Client: The target is prefoldin subunit beta from Archaeoglobi.

Target sequence: MGELPPQVQNLVAQLQQLQQQLQAVITQRAQVEALLRDTEQALEELQKVDDETPVYKAVGNILVKEKKEDVIKELTEKKETYEIRIKTLQRQEEKLRERFAETQQKLQNLLSPQAG

Starting minibinder: SEAERRERVALAVLREVVEAARRRGLRLEALMIIPRRPPMPLHVFVRAGPEAFRRLKREVFEIARRHERASGISINVTIRAVSSGLPPRR

Structure prediction before any mutation:
């Protein structure tokens, strides 16, 4: 508890929870953005490679030799997935920021001395 | 040929990285190497928490550097963790 009224304590706890949630979403978005950049770099590197150069990848325990064309298709699909995930995380971030601002305003109104 | 040598090195690296992830119980989301004119790009995307990721990353770099020293073929390592904090796209 604390010396603050319960209504104030509840709002402070909400702000702390929202800040933690926002930090988690920001961290996840940064991680997916890094994956997107690395995927784009791989696509750029493949453009420098002739069609006869093999690409090797692991699928579970199986090592697979693939054509450049097939790998480009796979990486393009991953890129699109990451782009969609970034947009989802951006919307979650926006929503959390809005909730944070609303809760912060409620706290401000409650603490502000208003003399008619 | 030099192309064949690059391919043999690339396959050896892939096998060791797969085994390193398997020993740690980690899921590789992507693992790829291109045996082109050096530096050969190696991309590793793994689903792991921070500590497991740090340990795998250390071993992947050790694998790459050992093969570089033995073969003289440079390997450019890109390794990232995929967080599982939010569900995949729906």
């Amino acid at each position: 508890m604390g010396e603050l009224p319960p209504q104030v304590q509840n709002l402070v706890a909400q702000l702390q929870q929202l800040q933690q949630q926002l930090q988690a979403v920001i961290t996840q978005r940064a991680q997916v953005e890094a994956l997107l950049r690395d995927t784009e770099q791989a696509l750029e590197e493949l453009q420098k490679v002739d069609d006869e150069t093999p690409v090797y990848k692991a699928v579970g325990n199986i090592l697979v030799k693939e054509k450049k064309e097939d790998v480009i298709k796979e990486l393009t699909e991953k890129k699109e997935t990451y782009e969609i995930r970034i947009k989802t995380l951006q919307r979650q971030e926006e929503k959390l920021r809005e909730r944070f601002a609303e809760t912060q305003q409620k706290l401000q109104n409650l603490l502000s001395p208003q003399a008619g | 040929s030099e192309a064949e040598r690059r391919e043999r090195v690339a396959l050896a690296v892939l096998r060791e990285v797969v085994e390193a992830a398997r020993r740690r119980g980690l899921r590789l989301e992507a693992l790829m190497i291109i045996p082109r004119r050096p530096p050969m790009p190696l991309h590793v995307f793994v689903r792991a928490g921070p500590e497991a990721f740090r340990r795998l990353k250390r071993e992947v770099f050790e694998i790459a550097r050992r093969h570089e020293r033995a073969s003289g073929i440079s390997i450019n390592v890109t390794i990232r963790a995929v967080s599982s904090g939010l569900p995949p796209r729906r």

Consultant: The structures and binding effects here, however plausible, are predictions rather than measurements.

Client: In the first round, how does the binder with I33K and L86K stack up against the starting design?

Consultant: Behind it, by prediction. Binder I33 makes a backbone hydrogen bond to target Y56, while loop residue L86 only grazes target Q28 and R85. The variant cannot be placed reliably. A charge where the strands pair may be costly, but either mutation could be responsible.

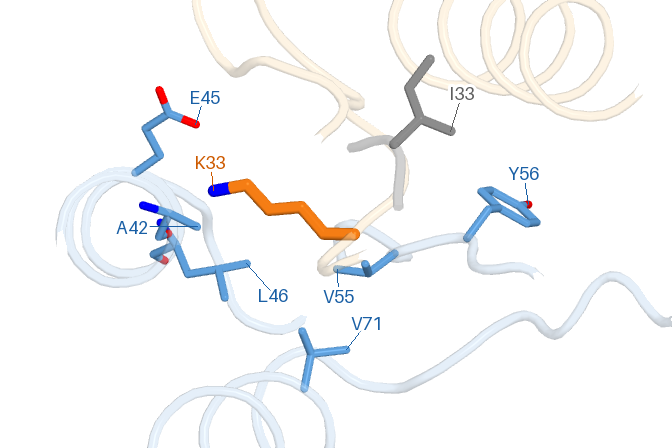
I33K laid onto the earlier pose near target V55 and Y56, with the old side chain gray, the new orange and target residues blue. The close-ups each come from a single predicted structure, whose polar contacts are dashed; the description keeps to bonds found in a majority of the models.

Client: Does P38R bind more tightly than the current lead, still the starting design?

Consultant: No, predicted binding is weaker. Binder P38 sits in a loop without lasting target contact, and the variant's placement is uncertain, so contacts don't explain the loss. Proline's rigidity may help shape that loop.

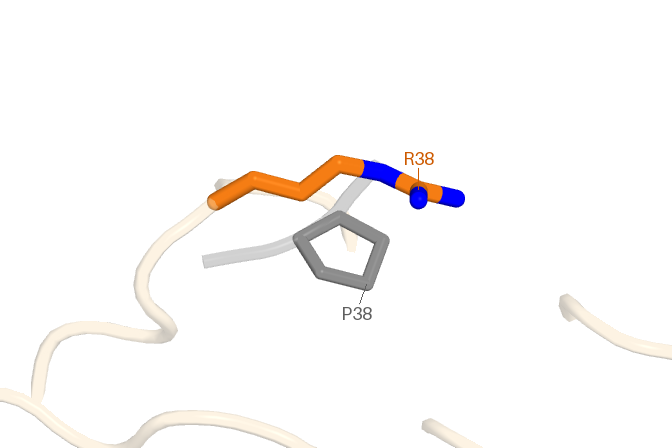
P38R, with no target residue close enough to draw.

Client: Rank L14P with R89F against the current lead: which binds more strongly?

Consultant: Neither; they look equivalent in the predictions, so the lead stays. In the binder's first helix, L14 rests against target Y56, K57 and L63; proline keeps only L63, which binder R15 loses. New contacts from binder A10 to target Y56 and binder V18 to target N61 may compensate. Loop position 89 stays unengaged.

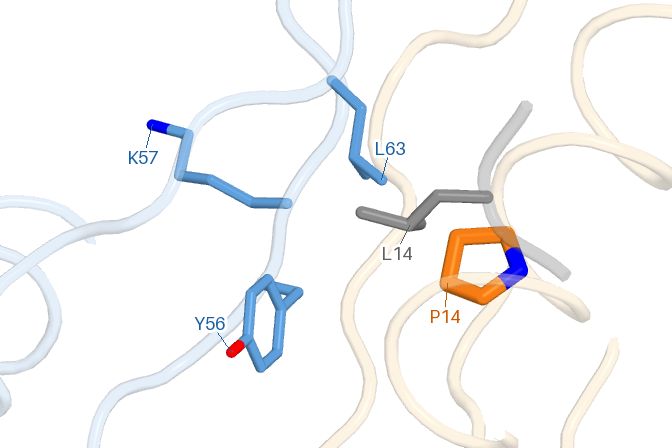
L14P beside target Y56, K57 and L63.

Client: Do I34K and P35I disrupt association with the target?

Consultant: Yes, association is predicted to suffer. Binder strand residue I34 nestles against target L46, V49 and V55, and the adjoining P35 meets target P54 and Y56. No dependable pose emerges for the variant. Lysine plausibly suits that hydrophobic patch poorly, though its effect isn't isolated.

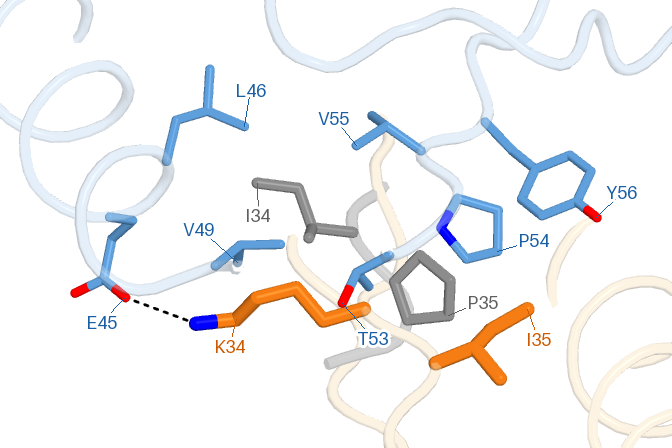
I34K and P35I near target L46, V49, P54, V55 and Y56.

Client: How do M32E and P35M compare with the current lead?

Consultant: They fall behind in predicted binding. M32, on the binder's first strand, lies against target V55 and K57. With the new arrangement unresolved, I can only infer a cost from partly burying glutamate, losing proline's fit against target P54 and Y56, or both.

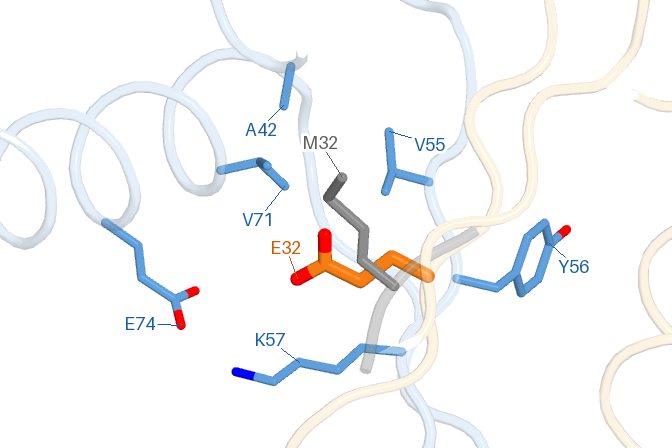
M32E near target V55, K57, V71 and E74.

Client: Does L86Y tighten binding?

Consultant: No, computed binding is essentially unchanged, and leucine stays. It only skims target Q28 and R85 from a binder loop, so there may be little to lose. Where the tyrosine variant sits is uncertain.

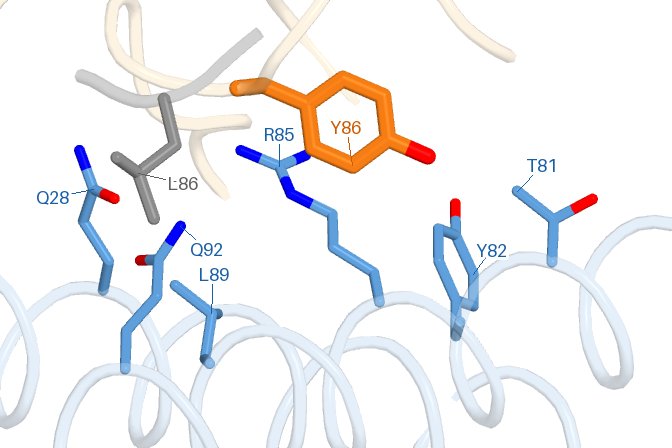
L86Y laid onto the earlier pose near target Q28, Y82 and R85.

Client: Which binds more strongly, F45L or the current lead?

Consultant: The variant is predicted to be far stronger and becomes the lead. On the binder's second strand, F45 presses against target helix residues L35 and D38. Leucine keeps only the L35 contact, and binder R89 now reaches target K78. A bulky, nonpolar ring may fit poorly beside the charged aspartate.

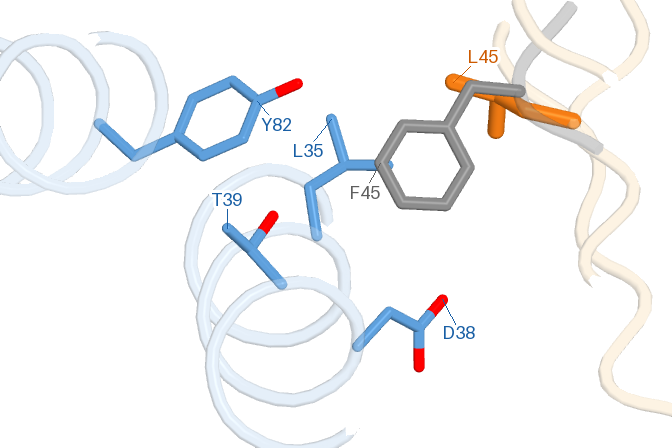
F45L facing target L35, D38, T39 and Y82.

Client: Does adding R15W and P35V disrupt association?

Consultant: Yes, severely, according to the predictions. Binder helix residue R15 leans on target L63, and binder P35 fits against target T53, P54 and Y56. The variant has no trustworthy pose. This is another loss involving P35, suggesting that proline matters, although a second mutation accompanies it each time.

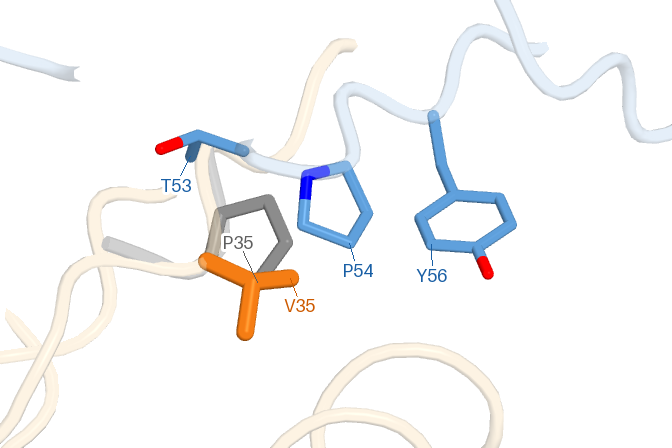
P35V beside target T53, P54 and Y56.

Client: Where does I33E stand against the current lead?

Consultant: Far behind it in modelled binding, with no reliable placement. Binder I33 pairs with target Y56 through its backbone, which glutamate could also do in principle. I infer that the side chain matters too: branched, hydrophobic isoleucine favors a strand and may hold it in position.

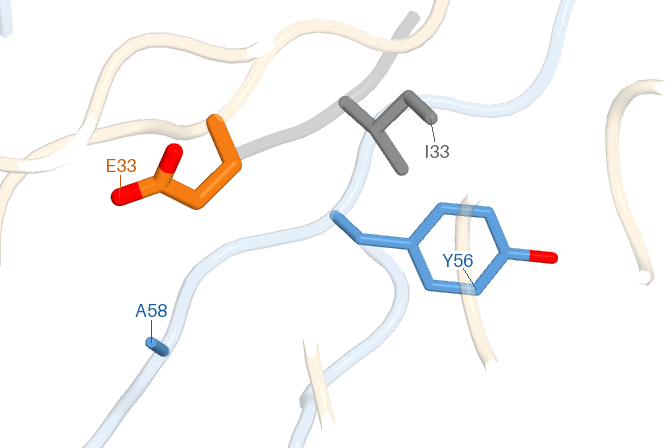
I33E near target Y56 and A58.

Client: Do L31Y and R89Q make binding tighter?

Consultant: No, predicted binding is about the same, so neither is kept. Binder strand residue L31 touches target A58 and hydrogen-bonds to its backbone. In a shifted pose, tyrosine instead meets target K57 and V71 and hydrogen-bonds to E74. Binder Q89 bonds to target Y82, replacing an arginine close to the like-charged target K78. Salt bridges form elsewhere, but binder M32 loses target V55 and K57, so gains and losses may cancel.

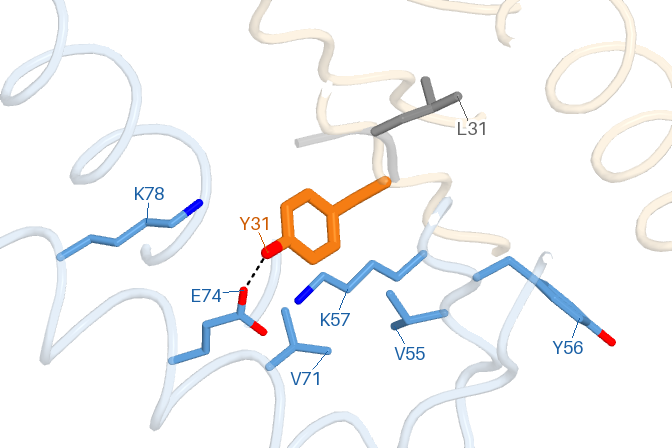
L31Y near target K57, V71 and E74, with the old binder laid onto the new pose.

Client: Rank L45H with P88L against the current lead.

Consultant: The variant appears stronger in the predictions, and both mutations carry forward. Binder H45 retains leucine's contact with target L35 and adds a hydrogen bond to D38. Smaller than phenylalanine and polar, histidine seems suited to this mixed surface. In the binder's tail, L88 brushes target V32 where proline has no lasting contact. This round doesn't separate their contributions.

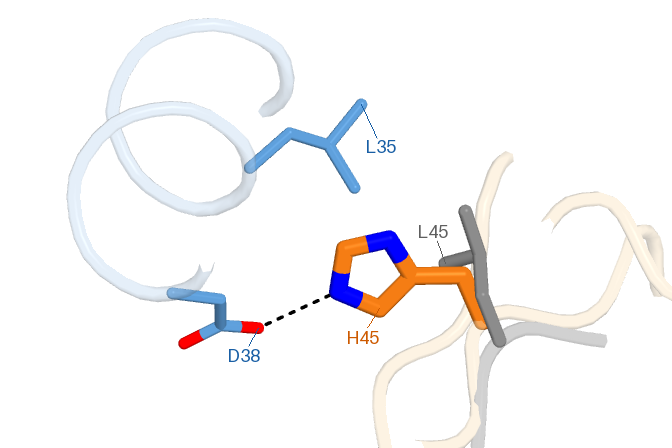
L45H facing target L35 and D38.

Client: Do P41I and L86E disrupt association?

Consultant: No, it is predicted to be unaffected, and the lead stands. Binder strand position 41 touches target E45 either way. Binder L86 now lies against target Q28, Q31 and V32; glutamate keeps V32 and forms a salt bridge with target R85. The pose shifts, passing the backbone bond with target A58 from binder L31 to A30. It looks like an even trade.

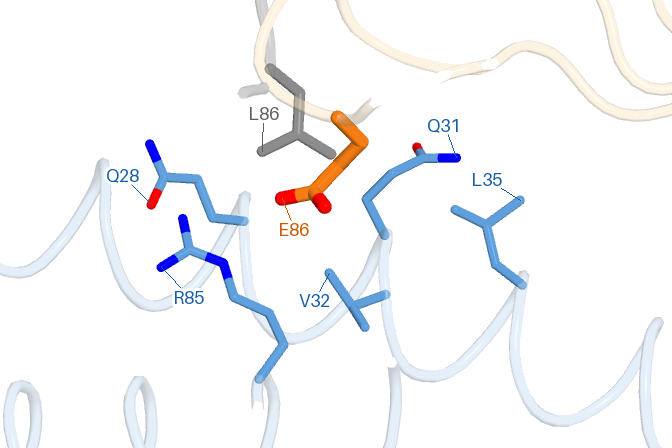
L86E near target Q28, Q31, V32 and R85.

Client: How do R22K and L31E stack up?

Consultant: Behind the current lead, by prediction. Binder helix position 22 goes from grazing target N61 to resting on it. Binder E31 leaves target A58 for K57 as the pose shifts, ending up near target E66 and E74. Since tyrosine also gives up A58 without a net loss, charge repulsion is a plausible cause, though not an isolated one.

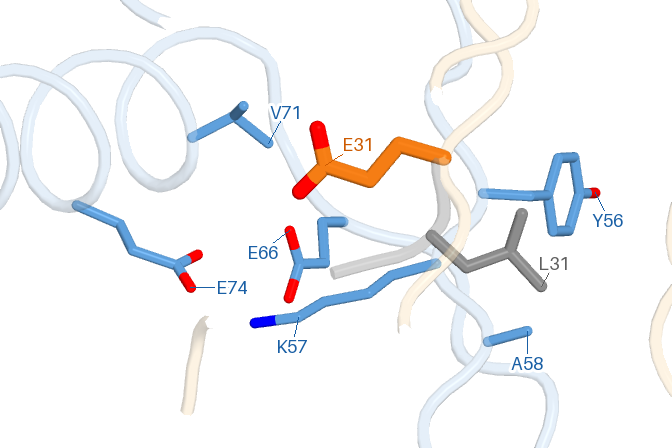
L31E near target K57, A58, E66 and E74.

Client: Does the variant with R80K and S83Q bind more tightly?

Consultant: No, binding is expected to weaken. R80, on the binder's third strand, touches target A34 and forms a salt bridge with D38, while binder loop residue S83 hydrogen-bonds to target Q31. Both replacements make only glancing contact. Preserving charge or polarity apparently isn't enough when reach and geometry change.

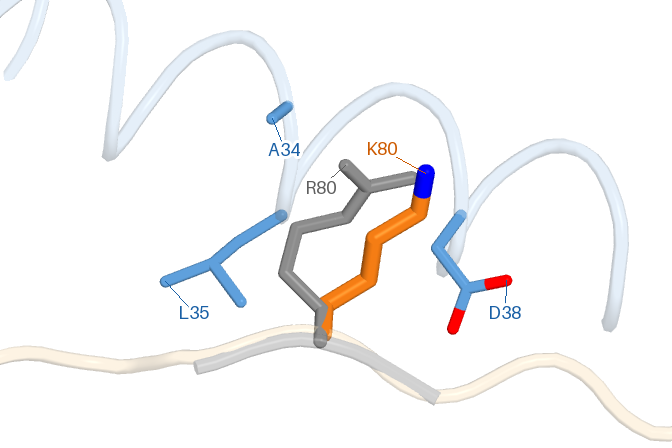
R80K beside target A34, L35 and D38.

Client: Which is stronger, H43F with F53G or the current lead?

Consultant: The variant has the stronger computed binding and takes the lead. On the binder's second strand, F43 keeps histidine's contacts with target Q41 and A42 but loses its hydrogen bond to target E45. Elsewhere, binder M32 gains target L75, and binder V82 and S83 add contacts with target Q31. Phenylalanine may suit the surface around A42 better. Position 53, in the binder's second helix, has no lasting target contact either way, but glycine could act indirectly.

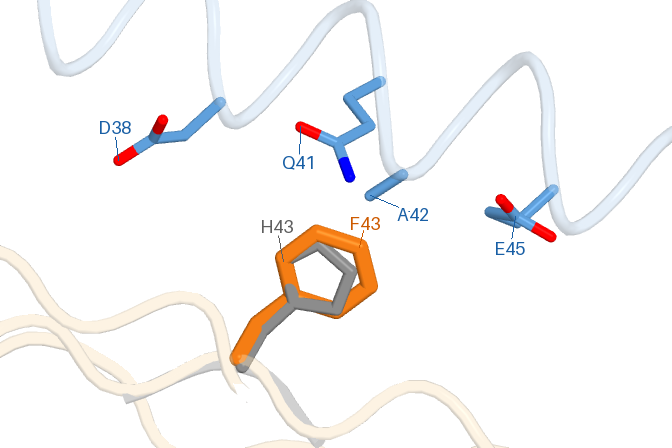
H43F near target Q41, A42 and E45.

Client: Does A30S disrupt association?

Consultant: No, modelled association is unaffected, and alanine stays. Either residue on the binder's first strand scarcely reaches target K78, so the added hydroxyl seems to offer little.

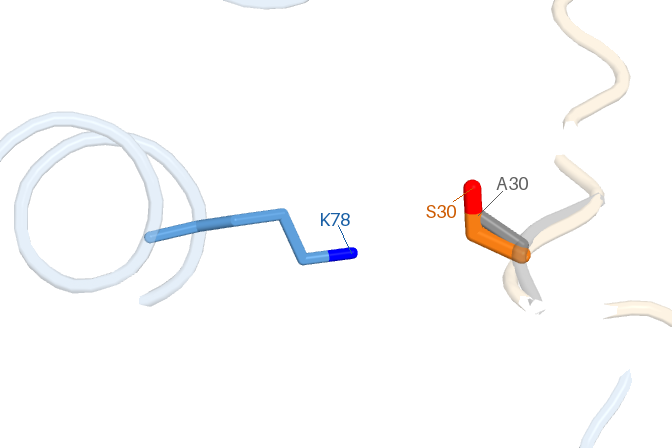
A30S beside target K78.

Client: Which design is best overall?

Consultant: The one carrying H43F, F45H (by way of leucine), F53G and P88L. It is predicted to bind far better than the start, with a confidently modelled interface.

Final sequence: SEAERRERVALAVLREVVEAARRRGLRLEALMIIPRRPPMPLFVHVRAGPEAGRRLKREVFEIARRHERASGISINVTIRAVSSGLPLRR

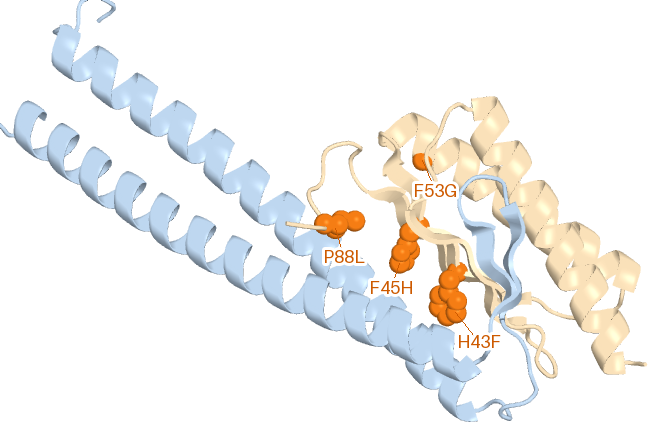
The final complex, target pale blue and binder pale orange, with side chains that differ from the start as orange spheres.

Client: What does this target want from a binder?

Consultant: The predictions favor a hydrophobic binder strand at positions 31 to 34, pairing with the backbone of target Y56 and A58 and covering V55 and L46. Proline follows at 35, and binder E7, L11 and L14 gather around target Y56, though 14 tolerates change.

Along the target helix, they favor a compact residue at binder 45 that touches target L35 and can bond to D38, alongside binder R80 for target D38 and binder S83 for target Q31. Binder F43 against target A42 is also favored, at least together with G53. Binder 30, 41, 86 and 89 appear more forgiving.

They argue against charges at binder 31 to 34, phenylalanine at 45, and replacing P35, P38 or the R80 and S83 pair. Of those warnings, only I33E, P38R and F45 rest on single mutations.